# Design review: a minibinder for a DUF3168 domain-containing protein from Bacteroidota

Target sequence: MNKEVIILISNRLKSQVPAIKWIDIDTGQLDILTQRPPVAFPACLVDLTYPQCDDTGEHIQIVTANVILRLAFDFTGATNSASPVRETSLGFLDVIEAVHEALQGWSNSALSSFSRINAQPERRKDGLKVYRITYQTAFSETTGIS

Starting binder: GGYDYVIAHKFVEILANTDEIDSKPYLKVAAKKARKYFTKEDLKEMLEDLEEYGYIPSSEKDENGEDYSETDYDPEKAIKALKKLIEFIEEEDQ

The predicted pose of the binder on its target:
């Protein structure tokens, strides 16, 4: 279930936000402080939490899901005075907006309409810029055992 | 306004942290980006909020249900930078 939901979200972002170079399950890739993260930037790492699961039938739950996105940008790539760092940093606004356009209000046959419920910068000591954005959605989960 | 708080917060952070706010080439690039997301009225509202609160208020909350009051930029630098950008945009529109 977690993997299937993450694949649906990843496919949506891949098709709607081609500027993202890396989309993956969040396994702590950005939290290894002693080395460069093994991702390409801009990156979107996806995690899920389930704040609420409601029984609505004998074999059915409605699962409320928090989809936690970490949008990561690397500004440390400047190597000379001709660096396009200024255009790259302002261009990240386009990525943040494109993610929101792709997800806010989006639904499909498996997932209810997405709603952004919070967004905040992540404080870091390593110079990476990470923005943590949480969308909430829901799905039904059914057991086939009778 | 009708602007996205996440975009506004990030835009102000970028402006506050640049060393190039006095550069006309930088102001041209920043103005083009600002016009994509904000009206002049939006930018002035953002400036008023920075002057009053030191950050841009949002209806969105952190994980504890609280407003975002902490920023990764100096409010005084943000105010100075946004004022210069608004002046530049108004001069371009003349």
């Amino acid at each position: 279930m977690n993997k299937e939901v993450i694949i649906l979200i990843s496919n949506r972002l891949k098709s709607q936000v081609p500027a993202i170079k890396w989309i993956d399950i969040d396994t702590g890739q950005l939290d290894i402080l002693t080395q460069r993260p093994p991702v390409a930037f801009p990156a979107c790492l996806v995690d899920l939490t389930y704040p609420q699961c409601d029984d609505t039938g004998e074999h059915i739950q409605i699962v409320t899901a928090n989809v936690i996105l970490r949008l990561a940008f690397d500004f440390t790539g400047a190597t000379n005075s001709a660096s396009p760092v200024r255009e790259t940093s302002l261009g990240f606004l386009d990525v943040i907006e494109a993610v929101h356009e792709a997800l806010q209000g989006w639904s499909n046959s498996a997932l209810s309409s997405f709603s952004r419920i919070n967004a905040q910068p992540e404080r870091r000591k390593d110079g990476l810029k990470v923005y943590r954005i949480t969308y909430q959605t829901a799905f039904s989960e059914t057991t086939g055992i009778s | 306004g009708g602007y996205d708080y996440v975009i506004a917060h990030k835009f102000v952070e970028i402006l506050a942290n640049t060393d190039e706010i006095d550069s006309k080439p930088y102001l041209k690039v920043a103005a083009k980006k600002a016009r994509k997301y904000f009206t002049k009225e939006d930018l002035k509202e953002m400036l008023e909020d920075l002057e009053e609160y030191g950050y841009i208020p949002s209806s969105e909350k952190d994980e504890n249900g609280e407003d975002y009051s902490e920023t990764d930029y100096d409010p005084e630098k943000a105010i100075k930078a946004l004022k210069k950008l608004i002046e530049f945009i108004e001069e371009e529109d003349q």

All structures and outcomes here come from computational predictions of the binding interface, not from measurements.

## 1. Val6Leu

Val6, in the binder's first helix, rests against target Ile96, Arg116, Ala119 and Tyr131. As a result of Val6Leu, predicted affinity decreases. The mutant has no reliable placement on the target, so its contacts are unknown; the longer side chain may crowd this site.

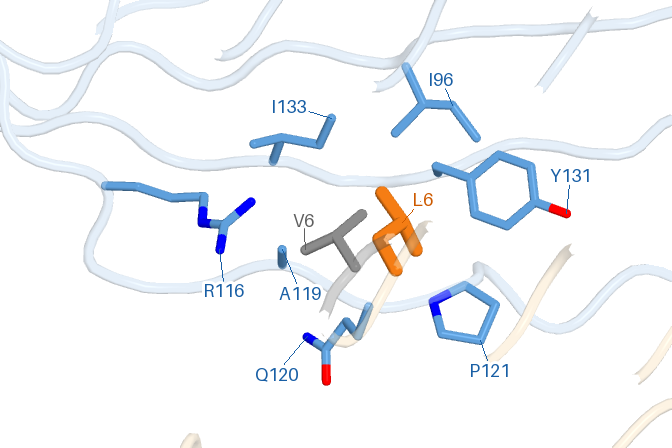
Val6Leu near target Ile96, Arg116, Ala119 and Tyr131, with the old side chain gray, the new one orange and target residues blue. Dashes in these pictures mark polar contacts in a single prediction; the text follows the consensus of the predictions, so the two can differ.

## 2. Phe11His

Phe11, also in the first helix, touches target Leu90 and Leu93. The prediction for Phe11His is that binding is down. No dependable pose emerges, but a polar imidazole is plausibly a poor partner for these leucines.

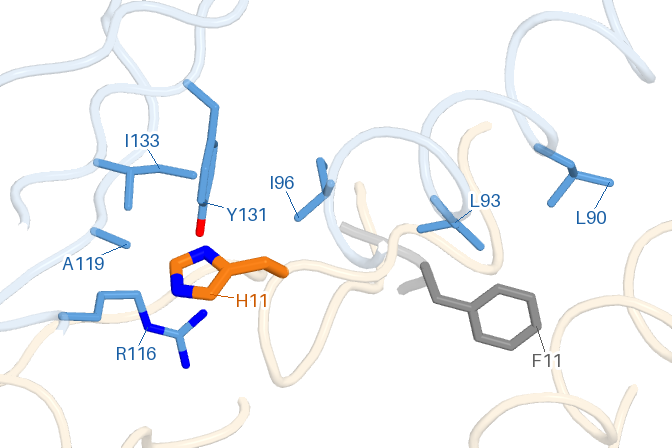
Phe11His laid onto the parent's pose, with target Leu90 and Leu93.

## 3. Lys33Arg

Lys33, in the binder's second helix, lies along target Leu90 and Leu93 and forms a salt bridge with Asp94. Relative to the parent, Lys33Arg gives a poorer predicted binder. Its pose is uncertain, and keeping the positive charge is apparently not enough.

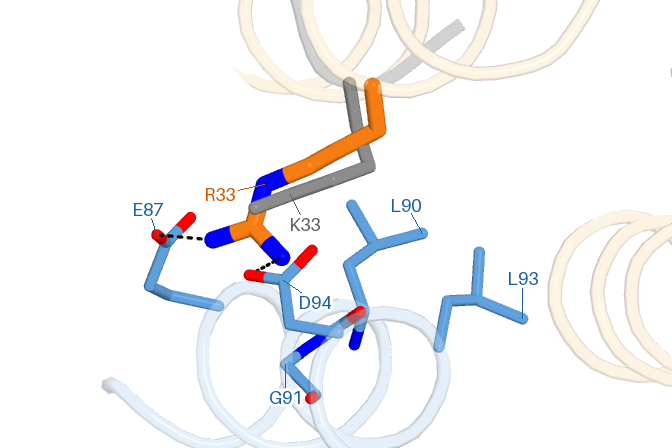
Lys33Arg beside target Leu90, Leu93 and Asp94.

## 4. Lys33Tyr

Tyrosine replaces the same lysine, removing the charge that pairs with target Asp94. With Lys33Tyr, predicted affinity increases greatly, and this mutant becomes the parent.

Tyr33 covers target Leu90, Gly91 and Leu93 and hydrogen-bonds to Glu87, which also gains a salt bridge from binder Lys32. A flat ring probably suits the helix surface left open by glycine's lack of a side chain.

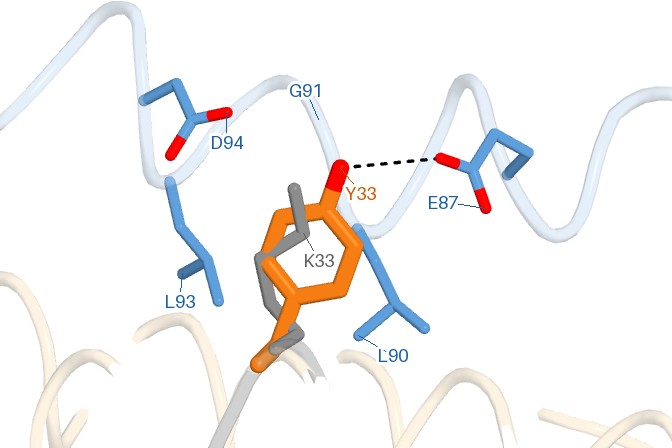
Lys33Tyr with target Glu87, Leu90, Gly91 and Leu93.

## 5. Lys10Tyr

Lys10, in the first helix, contacts target Leu93, Ile96 and Tyr131. The computed call for Lys10Tyr is that binding is down.

Tyr10 meets target Ile96 and Lys129 in a shifted pose. Binder Val6, Ile7 and Lys32 lose their respective contacts with target Arg116, Glu97 and Glu87. In this parent, the ring seems to fit only by displacing the binder.

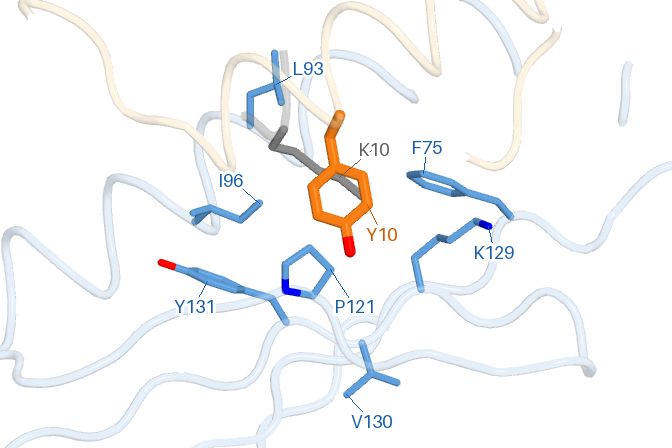
Lys10Tyr among target Leu93, Ile96, Lys129 and Tyr131.

## 6. Ile7Leu

Binder Ile7, a helical turn from position 10, sits against target Leu93, Ile96 and Glu97. Compared with the parent, the Ile7Leu mutant is modelled as a poorer binder. Leucine keeps the same partners, while the salt bridge from binder Lys32 to target Glu87 disappears. The local contacts do not explain the decline.

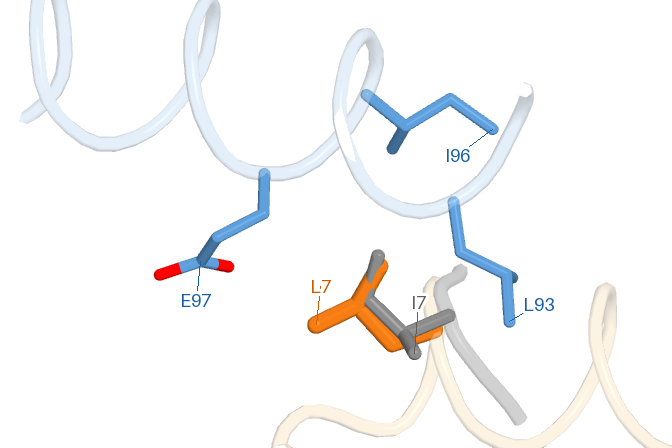
Ile7Leu against target Leu93, Ile96 and Glu97.

## 7. Ile7Leu and Lys10Tyr

This mutant combines the last two edits, replacing neighbours that both touch target Leu93 and Ile96. As a result of the pair, predicted affinity increases greatly, and both edits are carried forward.

Leu7 retains its partners. Tyr10 now nestles among target Phe75, Ser89, Phe92, Leu93, Ile96 and Tyr131, hydrogen-bonding to the Ser89 backbone and, through its own backbone, to Tyr131. Binder Ile14 also reaches target Phe75, although binder Val6 loses some packing and Lys32 its salt bridge.

Each edit is unfavorable alone, so the gain belongs to the combination. Moving the side-chain branch at position 7 away from the backbone may let the ring settle into this hydrophobic patch.

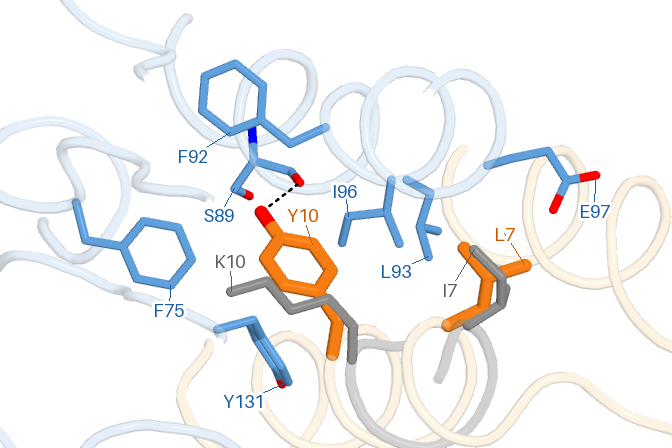
Ile7Leu and Lys10Tyr with target Phe75, Ser89, Phe92, Leu93, Ile96 and Tyr131.

## 8. Leu7Gln

A polar amide replaces the leucine facing target Leu93, Ile96 and Glu97. For Leu7Gln, the prediction is that binding is sharply down. The binder cannot be placed with confidence; a likely cause is the cost of burying an amide against nonpolar side chains.

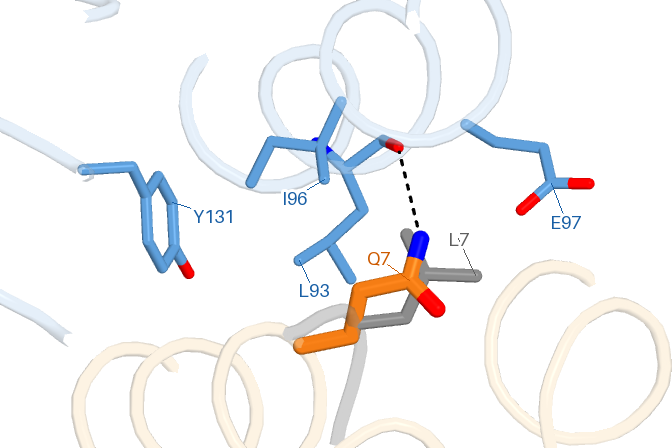
Leu7Gln near target Leu93, Ile96 and Glu97.

## 9. Phe11Leu

A smaller aliphatic side chain replaces the ring lying on target Leu90 and Leu93. Relative to the parent, Phe11Leu makes a better predicted binder, and the edit is kept.

Leu11 touches only target Leu93, but binder Ala30 now reaches Leu90, and the backbone of binder Lys61 hydrogen-bonds to target Asn118. Shedding bulk while staying nonpolar may let the second helix sit closer.

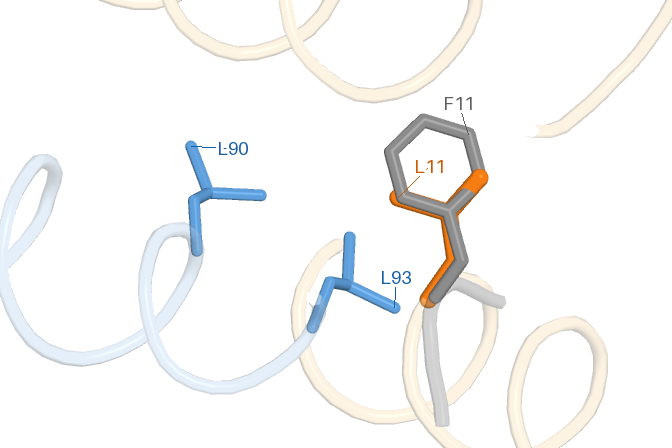
Phe11Leu beside target Leu90 and Leu93.

## 10. Tyr10Phe

This edit removes the hydroxyl with which binder Tyr10 bonds to the target's Ser89 backbone. As a result, modelled affinity decreases. Phe10 stays in the hydrophobic patch and reaches target Phe73, but the hydrogen bonds to Ser89 and Tyr131 are gone. The hydroxyl probably helps anchor the ring.

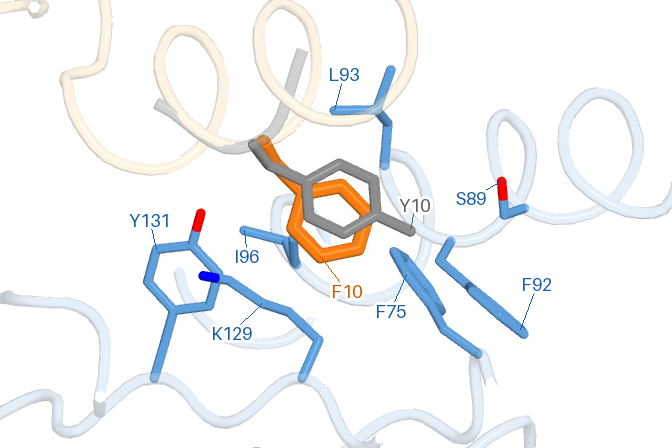
Tyr10Phe among target Phe75, Ser89, Phe92 and Tyr131.

## 11. Ile14Leu and Tyr33Phe

Ile14, in the first helix, touches target Phe75 and Leu90, while binder Tyr33 now lies over target Leu90, Gly91, Leu93 and Asp94. The computed call for the pair is that binding is down steeply. With no trustworthy pose and neither edit tried alone, the loss cannot be assigned to the altered branching or the missing hydroxyl.

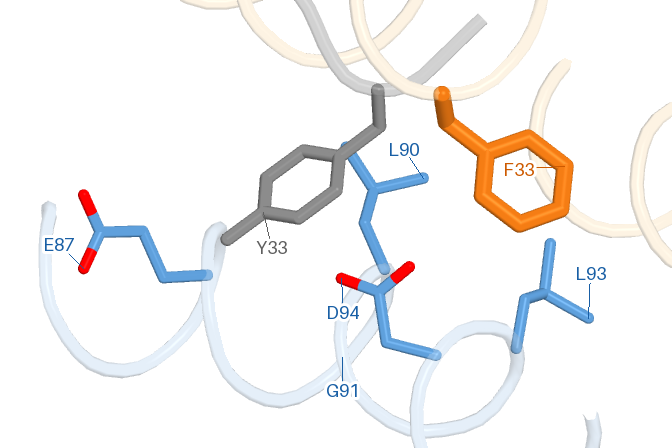
Tyr33Phe, one of the paired edits, with target Leu90, Gly91, Leu93 and Asp94.

## 12. Tyr10Thr

Threonine keeps a hydroxyl but removes the ring that reaches target Phe75, Ser89 and Phe92. Against the parent, Tyr10Thr is expected to make a poorer binder. Thr10 still touches target Leu93 and Ile96 and hydrogen-bonds to Tyr131, but appears too short to span the patch. Binder Val29, Ala30 and Lys61 also lose contacts.

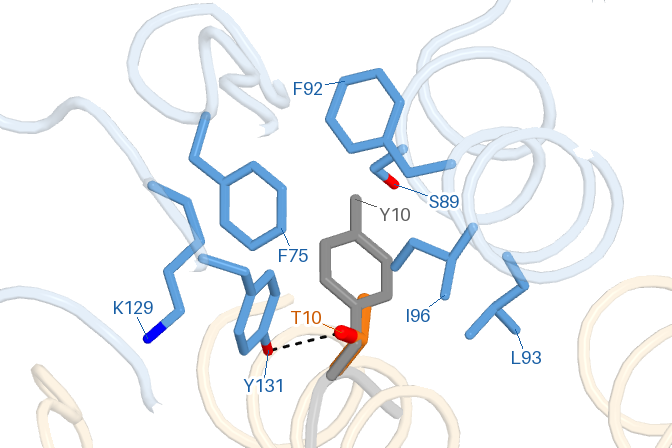
Tyr10Thr with target Phe75, Ser89, Leu93, Ile96 and Tyr131.

## 13. Tyr26Trp

Tyr26, in the second helix, leans on target Arg86 and Leu90. With Tyr26Trp, predicted affinity roughly holds, and the parent is retained. Trp26 has the same partners, suggesting that either ring covers this site. Elsewhere, binder Ser58 gains a hydrogen bond to the target's Ala119 backbone, while binder Lys61 loses its bond to target Asn118.

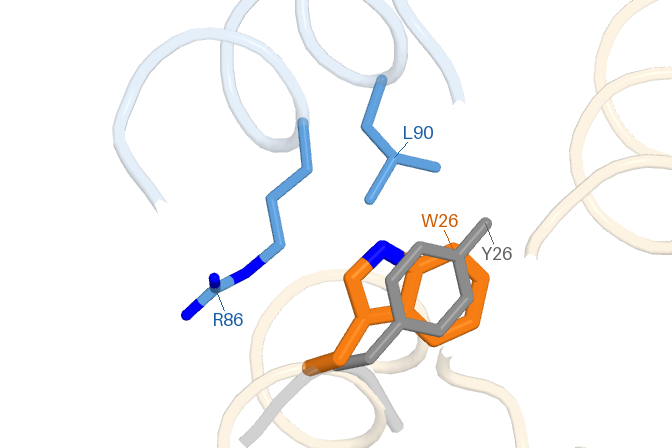
Tyr26Trp against target Arg86 and Leu90.

## 14. Glu60Ile and Asp72Trp

These binder loop residues form salt bridges, Glu60 with target Arg116 and Asp72 with target Lys129. The prediction for replacing both is that binding is far down.

Ile60 contacts target Ala119, Gln120 and Pro121, and Trp72 contacts Pro121, Glu122 and Arg123. The new packing apparently cannot repay the lost charge pairs and reduced contact along the second helix, though neither edit's share is isolated.

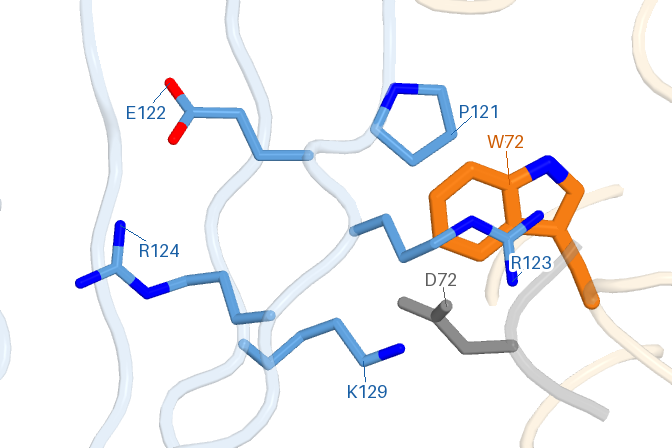
Asp72Trp, one of the paired edits, near target Pro121, Glu122, Arg123 and Lys129.

## 15. Tyr33Ile

Isoleucine replaces the ring over target Leu90, Gly91, Leu93 and Asp94. Relative to the parent, Tyr33Ile makes a much poorer predicted binder. Its contacts cannot be read reliably, but hydrophobicity alone seems a poor substitute for tyrosine's flat shape and polar tip.

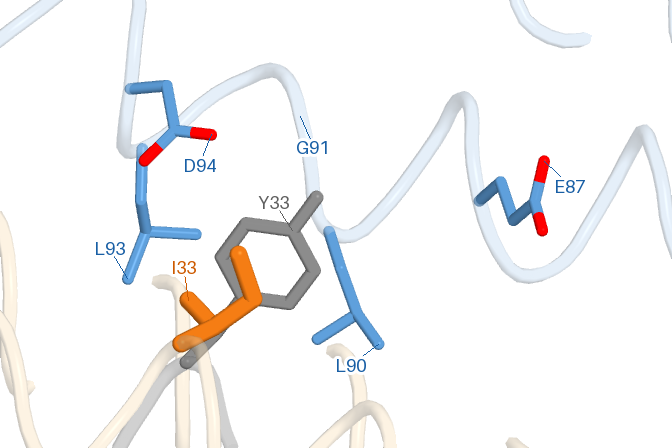
Tyr33Ile beside target Leu90, Gly91, Leu93 and Asp94.

## 16. Leu7Phe

An aromatic ring replaces the leucine against target Leu93, Ile96 and Glu97. As a result of Leu7Phe, computed affinity decreases sharply. No convincing pose is found; the ring may be too bulky for a site that distinguishes even leucine from isoleucine.

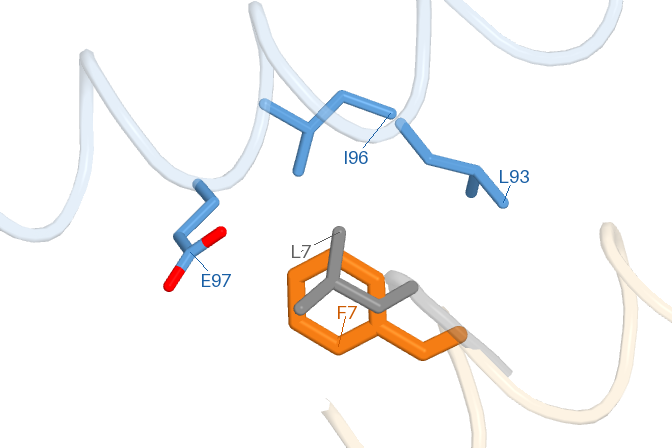
Leu7Phe with target Leu93, Ile96 and Glu97.

## 17. Tyr26Ala

This edit trims the side chain touching target Arg86 and Leu90 to a methyl group. The call for Tyr26Ala is that predicted binding is down heavily. Ala26 keeps only Arg86, while binder Ala30 loses target Leu90 and binder Tyr33 loses target Leu93. The ring probably helps seat the whole second helix.

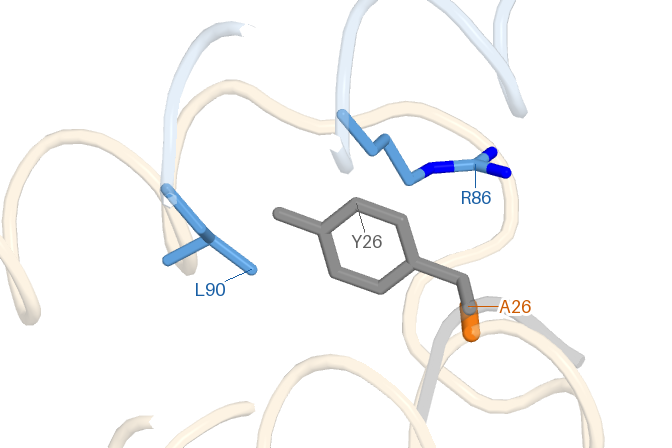
Tyr26Ala near target Arg86 and Leu90.

## The final design and what the target wants

The best design is mutant 9, which carries Ile7Leu, Lys10Tyr, Phe11Leu and Lys33Tyr. Its interface is confidently modelled, and it is predicted to bind far better than the start.

Final binder: GGYDYVLAHYLVEILANTDEIDSKPYLKVAAKYARKYFTKEDLKEMLEDLEEYGYIPSSEKDENGEDYSETDYDPEKAIKALKKLIEFIEEEDQ

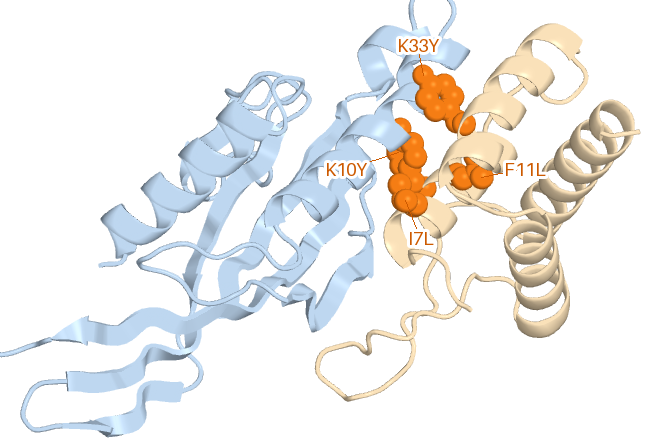
The final complex, with the target pale blue, the binder pale orange and side chains that differ from the start as orange spheres.

The predictions favor closely fitted nonpolar side chains along the target helix bearing Leu90, Leu93 and Ile96. On the binder's first helix, that means valine at 6, leucine at 11, and Leu7 together with Tyr10, whose ring reaches target Phe75 and Phe92 and whose hydroxyl meets the Ser89 backbone. On the second helix, they favor Tyr33 over target Gly91 and a large aromatic at 26, either tyrosine or tryptophan. Around this core, they favor keeping acidic loop residues opposite target Arg116 and Lys129.

They argue against extra bulk at binder positions 6 and 7, polar groups at 7 and 11, removing the rings at 10, 26 or 33, and trading both loop acids for hydrophobic residues. They also favor judging neighbouring positions together, since Leu7 and Tyr10 help here only as a pair.